Single and paired edits to a minibinder against a Burkholderia needle protein co-chaperone

The target is an EscG/YscG/SsaH family type III secretion system needle protein co-chaperone from Burkholderia.

Target sequence: MDYCHDAFTLTAAVLRALCTALPQEQRLAVAEELRVQGERLNESTDESMVRLGGTLSAFAALARGEPDEASAVVRALQPR

Starting binder sequence: PSQAMRVIRTIRQNIRELEEAVEMPFPSDERRKMFLVLVLPLISVARVVLRRMLKDPEVTPDEKRKVREILRRLDRFERRVNRMIAALN

Predicted structure:
């Protein structure tokens, strides 16, 4: 059983549950915070931190209600 | 339940799940570290929501007390997460 893949899936599930409970204004605030945090990581010289930055961008799309795009980005970022 | 109470319950459940997850076995220290680093933005997101609820006049004083309790729990959790990251460096 591969619990490390489940940890990333858990993160996405946590954000989906939160955003389902939020009105749109709060979802947009969540997305903006995720974007800001993602851009911080994207400035890193560590490629694994840059990959996490991409993951946060996918989560920002999820928070905005764009689940197909978020799922595609998360799938593309997952390790083999 | 009110909108505010639904958000409070969701955030409490999310925190419980994350608190349990950081203690779970991971395939490597690298994978654990990457998850722990990802938890920090999730804490930031929860704070953004909770701080906006504190300013919302439609959120009752009792609900705001619950929000402040959650914010203190998030402070403790963030400190634990940062200690765990430091232990893996």
């Amino acid at each position: 059983m591969d619990y490390c893949h489940d940890a990333f899936t858990l993160t996405a599930a946590v954000l989906r549950a939160l955003c389902t409970a939020l009105p749109q204004e709060q979802r947009l605030a969540v997305a903006e915070e995720l974007r800001v945090q993602g851009e911080r990581l994207n400035e890193s010289t560590d490629e694994s931190m840059v990959r996490l930055g991409g993951t946060l961008s996918a989560f920002a799309a999820l928070a905005r209600g764009e689940p197909d795009e978020a799922s595609a980005v998360v799938r593309a970022l997952q390790p083999r | 339940p009110s909108q505010a109470m639904r958000v409070i319950r969701t955030i409490r459940q999310n925190i419980r799940e994350l608190e349990e997850a950081v203690e779970m076995p991971f395939p490597s220290d690298e994978r654990r570290k990457m998850f722990l680093v990802l938890v920090l933005p999730l804490i930031s997101v929860a704070r953004v929501v909770l701080r906006r609820m504190l300013k919302d006049p439609e959120v009752t004083p009792d609900e705001k007390r619950k929000v402040r309790e959650i914010l203190r729990r998030l402070d403790r959790f963030e400190r634990r997460v940062n200690r765990m990251i430091a232990a893996l460096n």

All structures and binding outcomes described here come from computed models of the complex, not from measurement.

R31M is predicted to make the binder hold the target less tightly. In the starting design, R31 on binder helix 2 only grazes target H5, whereas methionine packs against target C4. The new contact apparently does not make up for removing a charged, polar side chain, and the starting design remains the parent.

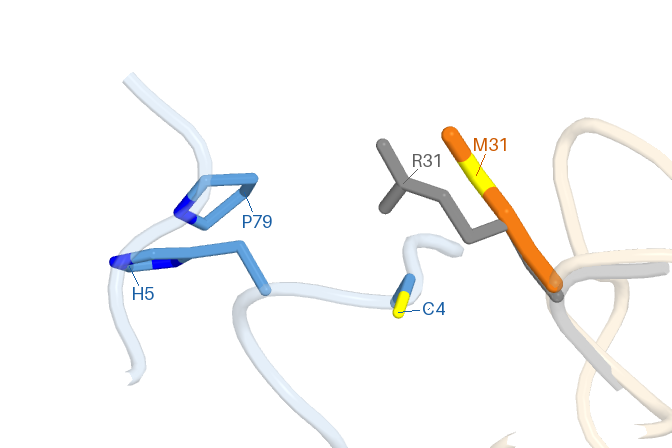
R31M beside target C4, H5 and P79, with the old side chain in gray, the new one in orange and target residues in blue. In every panel, a dashed line is a polar contact in that particular model; the text counts only contacts that most of the models share.

V45F is expected to weaken binding greatly. The parent's V45, on helix 2, sits against target V30, E33 and L34, and with phenylalanine the complex cannot be modelled reliably. The valine probably fills a space too shallow for an aromatic ring. The edit is dropped.

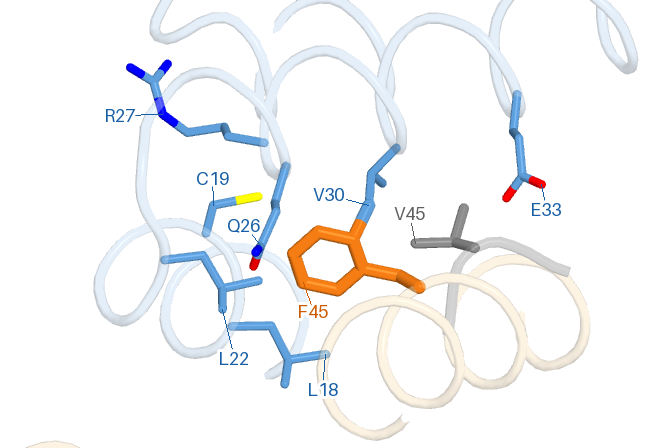
V45F with nearby target residues including L18, L22, V30 and E33.

I11W, in binder helix 1, sharply weakens predicted binding. Isoleucine contacts target L18, while tryptophan also reaches target L22 and V30 and forms a hydrogen bond to Q26. Its neighbours fare worse: binder V7 loses target L22, binder T10 loses target A17, and binder N14 loses its hydrogen bond to the backbone of target V14, although it now touches target L18. The large ring seems to gain its contacts by displacing the helix, and it is not kept.

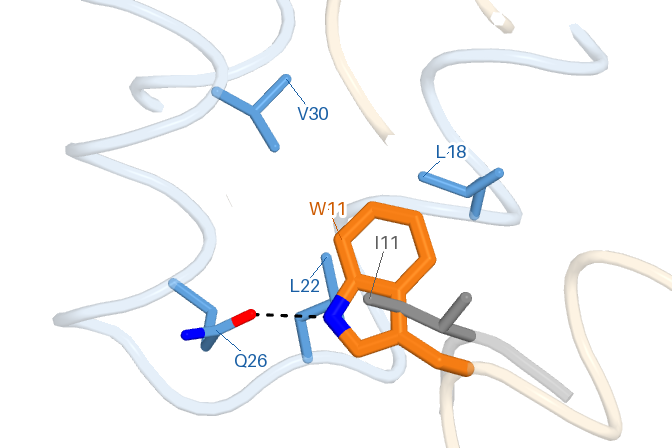
I11W with target L18, L22, Q26 and V30, the old binder superposed on the new pose.

If L18H/L38M is introduced, modelled binding becomes much weaker. In the parent, binder L18 on helix 1 brushes target V14, and L38 on helix 2 lies against target F8, L52 and L56. The variant has no dependable docked structure. Histidine adds polarity near a nonpolar surface and methionine replaces a branched side chain with a more flexible one, but their effects cannot be separated. Both leucines stay.

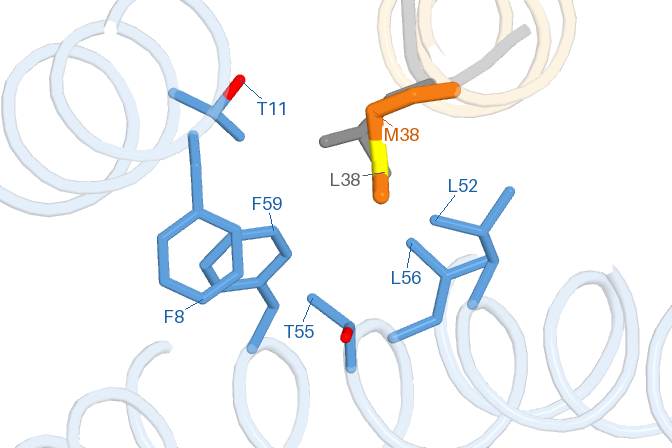
L38M among target F8, T11, L52, T55, L56 and F59.

Predicted binding strength for T10V/R31Q is higher than for the parent. On helix 1, T10 contacts target A17 and A21, whereas valine contacts A17 and L18, and replacing a hydroxyl with a methyl plausibly suits this nonpolar patch. Q31, like the arginine, only skims target H5, and binder M24 gains a contact with target Y3. Neither edit can be credited alone, and both pass into the new parent.

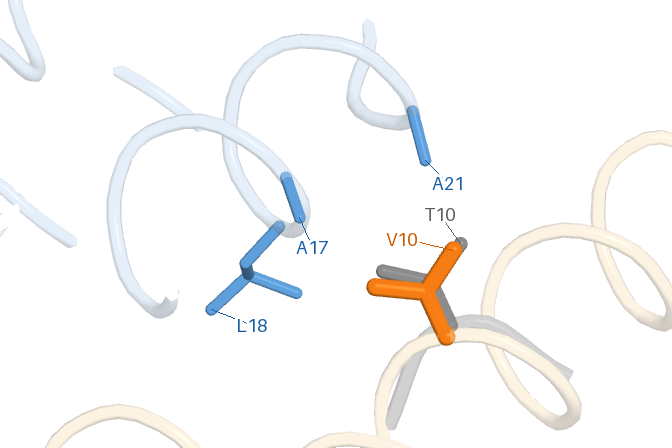
T10V with target A17, L18 and A21.

When P41V is added, computed affinity rises. Both proline and valine at this helix 2 position rest on target Q37 and L56. Nearby, binder V37 gains target L41, binder S44 exchanges packing for a hydrogen bond with target E33, and binder L38 loses target L56. Valine restores the backbone amide hydrogen that proline lacks, which may let the helix settle better while keeping the side chain compact. The edit is carried forward.

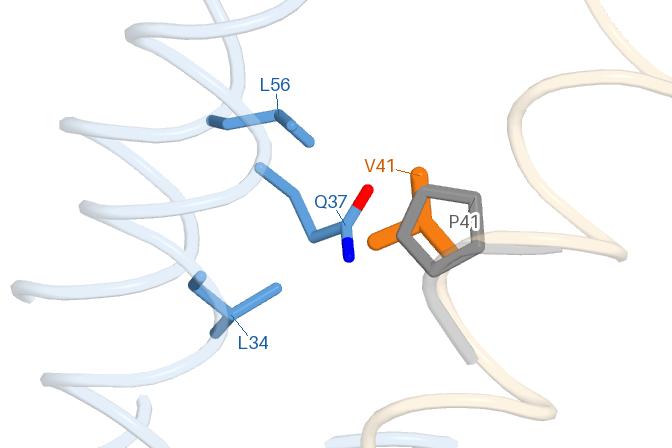
P41V with target L34, Q37 and L56.

A21L leaves the binder holding the target about as tightly as before in the model. Alanine at this helix 1 position scarcely reaches target L10, while leucine packs against both A7 and L10 of the target. The added nonpolar contact brings no evident benefit, so the parent is unchanged.

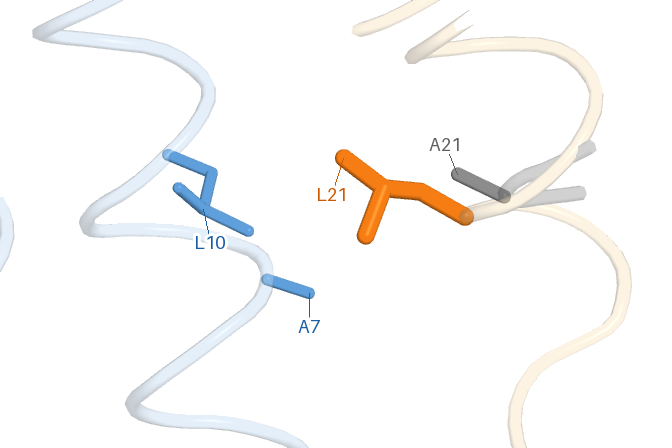
A21L with target A7 and L10.

The prediction for V41Q is a large loss of binding. The parent's valine meets target Q37 and L56, but the glutamine variant cannot be placed on the target with confidence. A longer, polar side chain probably fits poorly in this partly nonpolar site, and valine is retained.

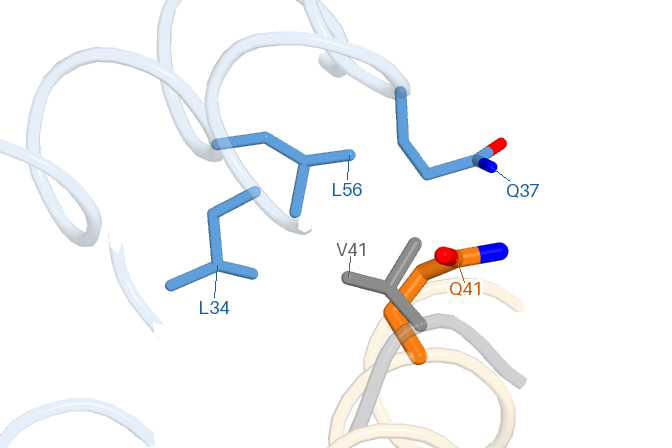
V41Q with target L34, Q37 and L56.

P25Q, in the loop between binder helices 1 and 2, strengthens predicted binding. Neither residue makes a persistent contact with the target, so the effect appears indirect. Binder E17, L18 and M24 gain packing against target L10, V14 and A7, respectively, while binder L38 and L42 lose target F8 and L15. Removing the proline may free the loop and let the adjoining part of helix 1 lie closer to the target. This variant becomes the parent.

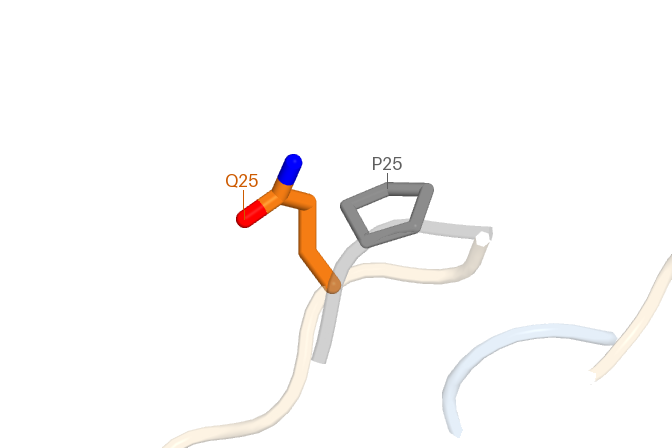
P25Q, with no target residue near enough to be drawn.

If N14I is introduced, binding is expected to weaken. N14 on helix 1 both packs against target V14 and forms a hydrogen bond to its backbone, and isoleucine preserves only the packing. Binder L18 also loses target V14. Further away, target L77 loses its packing with binder M34 and the backbone hydrogen bond that binder Q31 makes in the current parent. New contacts with target C4 and F8 do not appear to compensate, suggesting that the asparagine helps position the binder. N14 is kept.

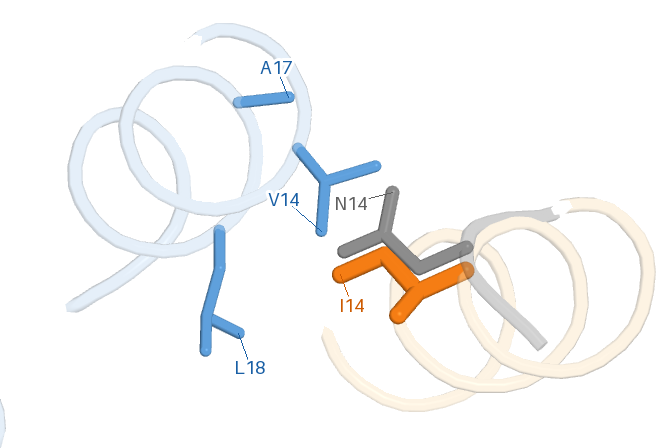
N14I with target V14, A17 and L18.

Modelled binding strength for V41L is far lower than for the parent. Valine's packing against target Q37 and L56 gives way to a complex with no reliable arrangement. Since nonpolar leucine fares as poorly as glutamine, the likely constraint is size or shape more than polarity. The edit is discarded.

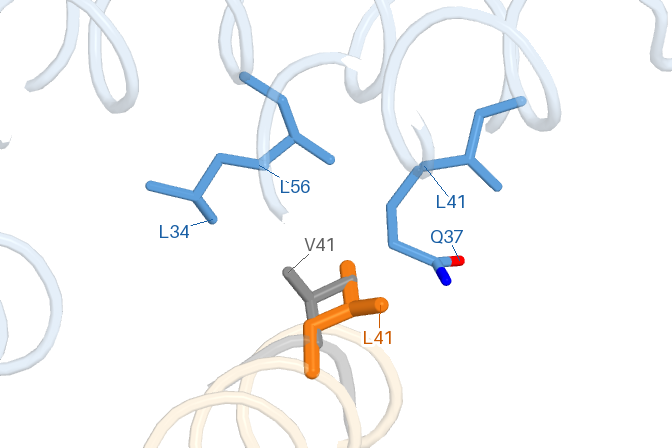
V41L with target L34, Q37, L41 and L56.

When M53F is placed in helix 2, predicted affinity falls. Both side chains make only glancing contact with target Q26, but the adjacent binder R52 loses its hydrogen bond and packing with that residue. The rigid ring may disturb the arginine's placement, and the parent keeps methionine.

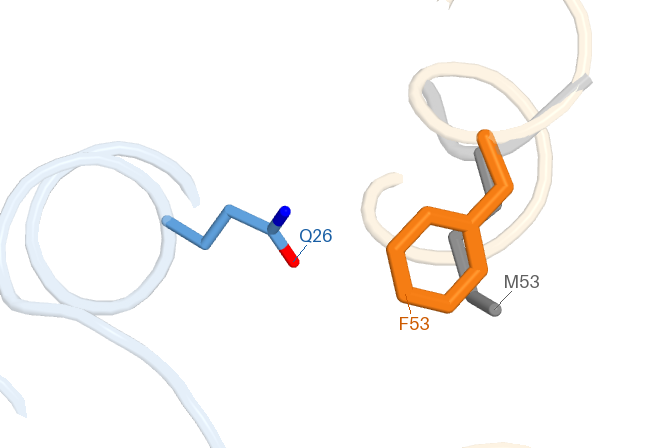
M53F with target Q26.

F26V loosens the binder's predicted hold on the target. In the parent, this loop phenylalanine lies against target A7, whereas valine finds no lasting contact. Binder M24 also loses target A7, and binder Q31 loses its hydrogen bond to target L77, although binder L38 regains target F8. The ring probably supplies reach and supports the surrounding loop, so the edit is not retained.

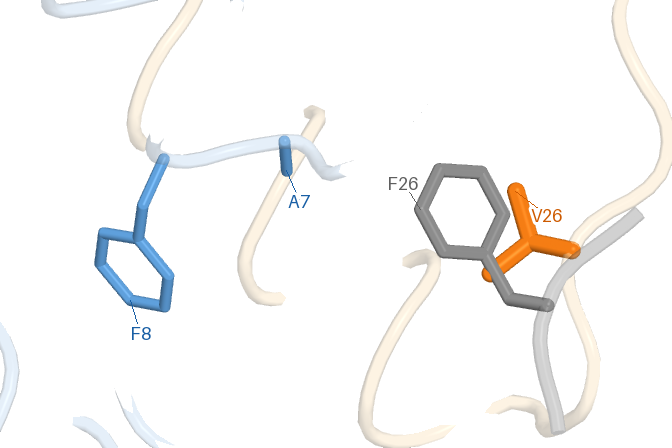
F26V with target A7 and F8.

V10I/R52Q is expected to weaken binding severely. Isoleucine keeps the valine's contacts with target A17 and L18. On helix 2, glutamine keeps the arginine's hydrogen bond to target Q26 but loses the salt bridge with E25 and the packing against Q26 and A29. Elsewhere, the binder gains contacts with target A21 and C4 and loses others with P23 and L77. The missing charge pair is a plausible cause, though neither edit is tested alone. Both are dropped.

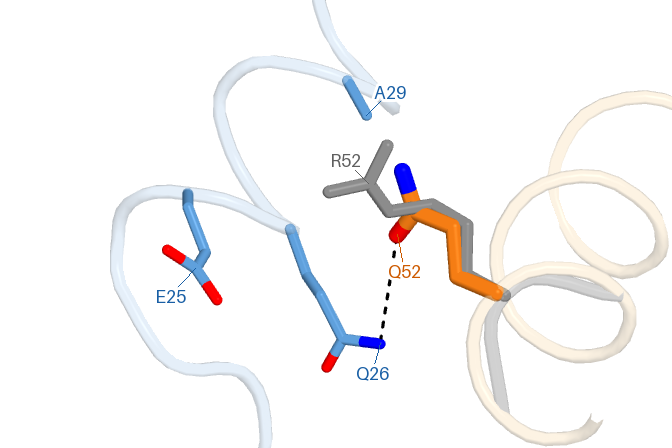
R52Q with target E25, Q26 and A29.

Q31Y in the binder weakens computed binding. The parent's glutamine forms a hydrogen bond to the backbone of target L77 and rests on P79, while tyrosine lies against target C4 instead. Binder P27, L38 and L42 gain contacts, but those that E17, L18 and M24 acquired with P25Q disappear. As with methionine earlier, packing against target C4 seems a poor exchange for a flexible polar side chain here. Q31 stays.

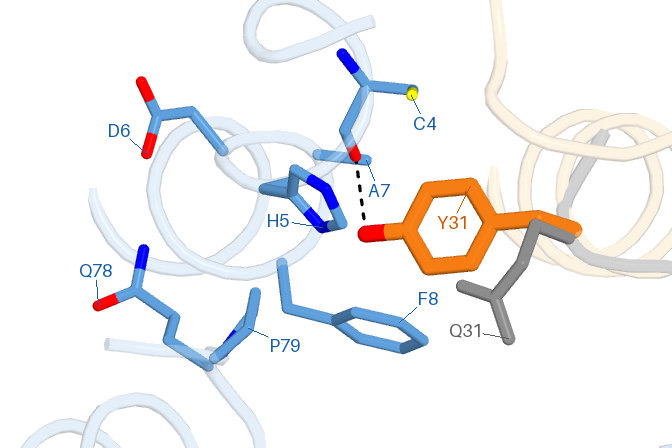
Q31Y with nearby target residues including C4, H5, Q78 and P79.

If I11V/V45W is introduced, predicted binding drops steeply. In the parent, I11 contacts target L18 and V45 contacts target V30, E33 and L34, but the variant yields no trustworthy complex. Crowding by tryptophan would agree with the V45F result, although shortening residue 11 may also contribute. The parent is unchanged.

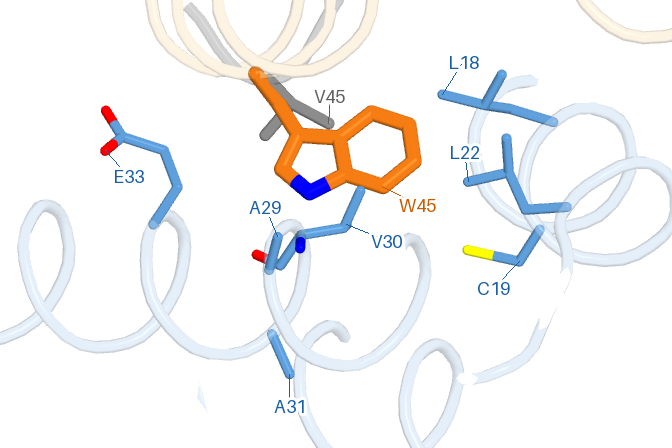
V45W with target residues including L18, L22, V30 and E33, the variant superposed on the earlier design's pose.

Computed binding strength for F35Y is much lower than for the parent. F35 on helix 2 packs against target A7, F8 and T11. Tyrosine keeps A7 and F8 but replaces the T11 packing with a hydrogen bond, while binder Q31 loses its bond to target L77 and binder L38 regains target F8. Burying a hydroxyl may be costly here, though these modest contact changes do not fully explain so large an effect. Phenylalanine is retained.

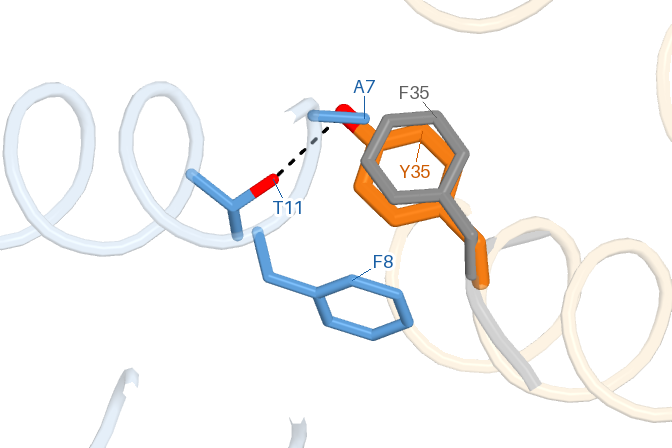
F35Y with target A7, F8 and T11.

When I11W is put into the current parent, predicted affinity again falls sharply. This time tryptophan contacts only target L18, as isoleucine does. Binder V10 loses target A17, and target V14 loses both its backbone hydrogen bond with binder N14 and its packing with binder L18. New contacts form with target Y3 and C4, but the similar disruption in both backgrounds suggests that the ring unseats helix 1. The edit is not kept.

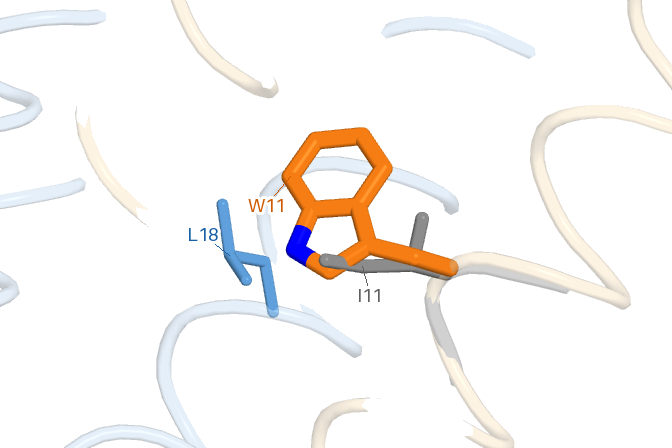
I11W with target L18.

The best design overall is T10V/P25Q/Q31-bearing with valine at position 41, or T10V/P25Q/R31Q/P41V relative to the start, and it is predicted to bind far more strongly than the starting design, with a confidently modelled interface.

Final binder sequence: PSQAMRVIRVIRQNIRELEEAVEMQFPSDEQRKMFLVLVLVLISVARVVLRRMLKDPEVTPDEKRKVREILRRLDRFERRVNRMIAALN

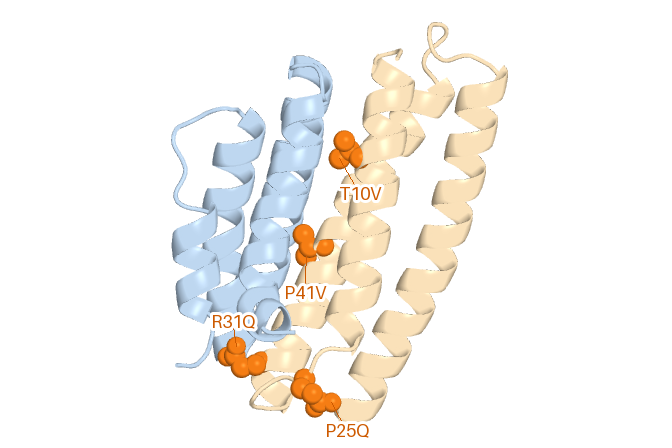
The whole final complex, with the target in pale blue, the binder in pale orange and the side chains that differ from the start as orange spheres.

The predictions favor a binder that lays two helices of closely fitting, mostly nonpolar side chains against this target. On helix 1, V7, V10 and I11 cover target A17, L18, A21 and L22. On helix 2, M34, V37 and L38 meet the surface around target M49 and L52, and phenylalanine is preferred to tyrosine at position 35, against target A7, F8 and T11. Compact valines suit position 41, against target Q37 and L56, and position 45, against target V30, E33 and L34. In the connecting loop, the models prefer glutamine to proline at 25 and phenylalanine to valine at 26.

Polar side chains are favored where they have a specific partner: binder N14 with the backbone of target V14, binder Q31 with the backbone of target L77, and probably binder R52 with target E25 and Q26. The predictions argue against replacing N14 or Q31 with more hydrophobic residues, lengthening residue 41, or placing aromatic rings at 11, 45 or 53. Extra contact at a single position does not reliably improve modelled binding, particularly when neighbouring residues lose theirs.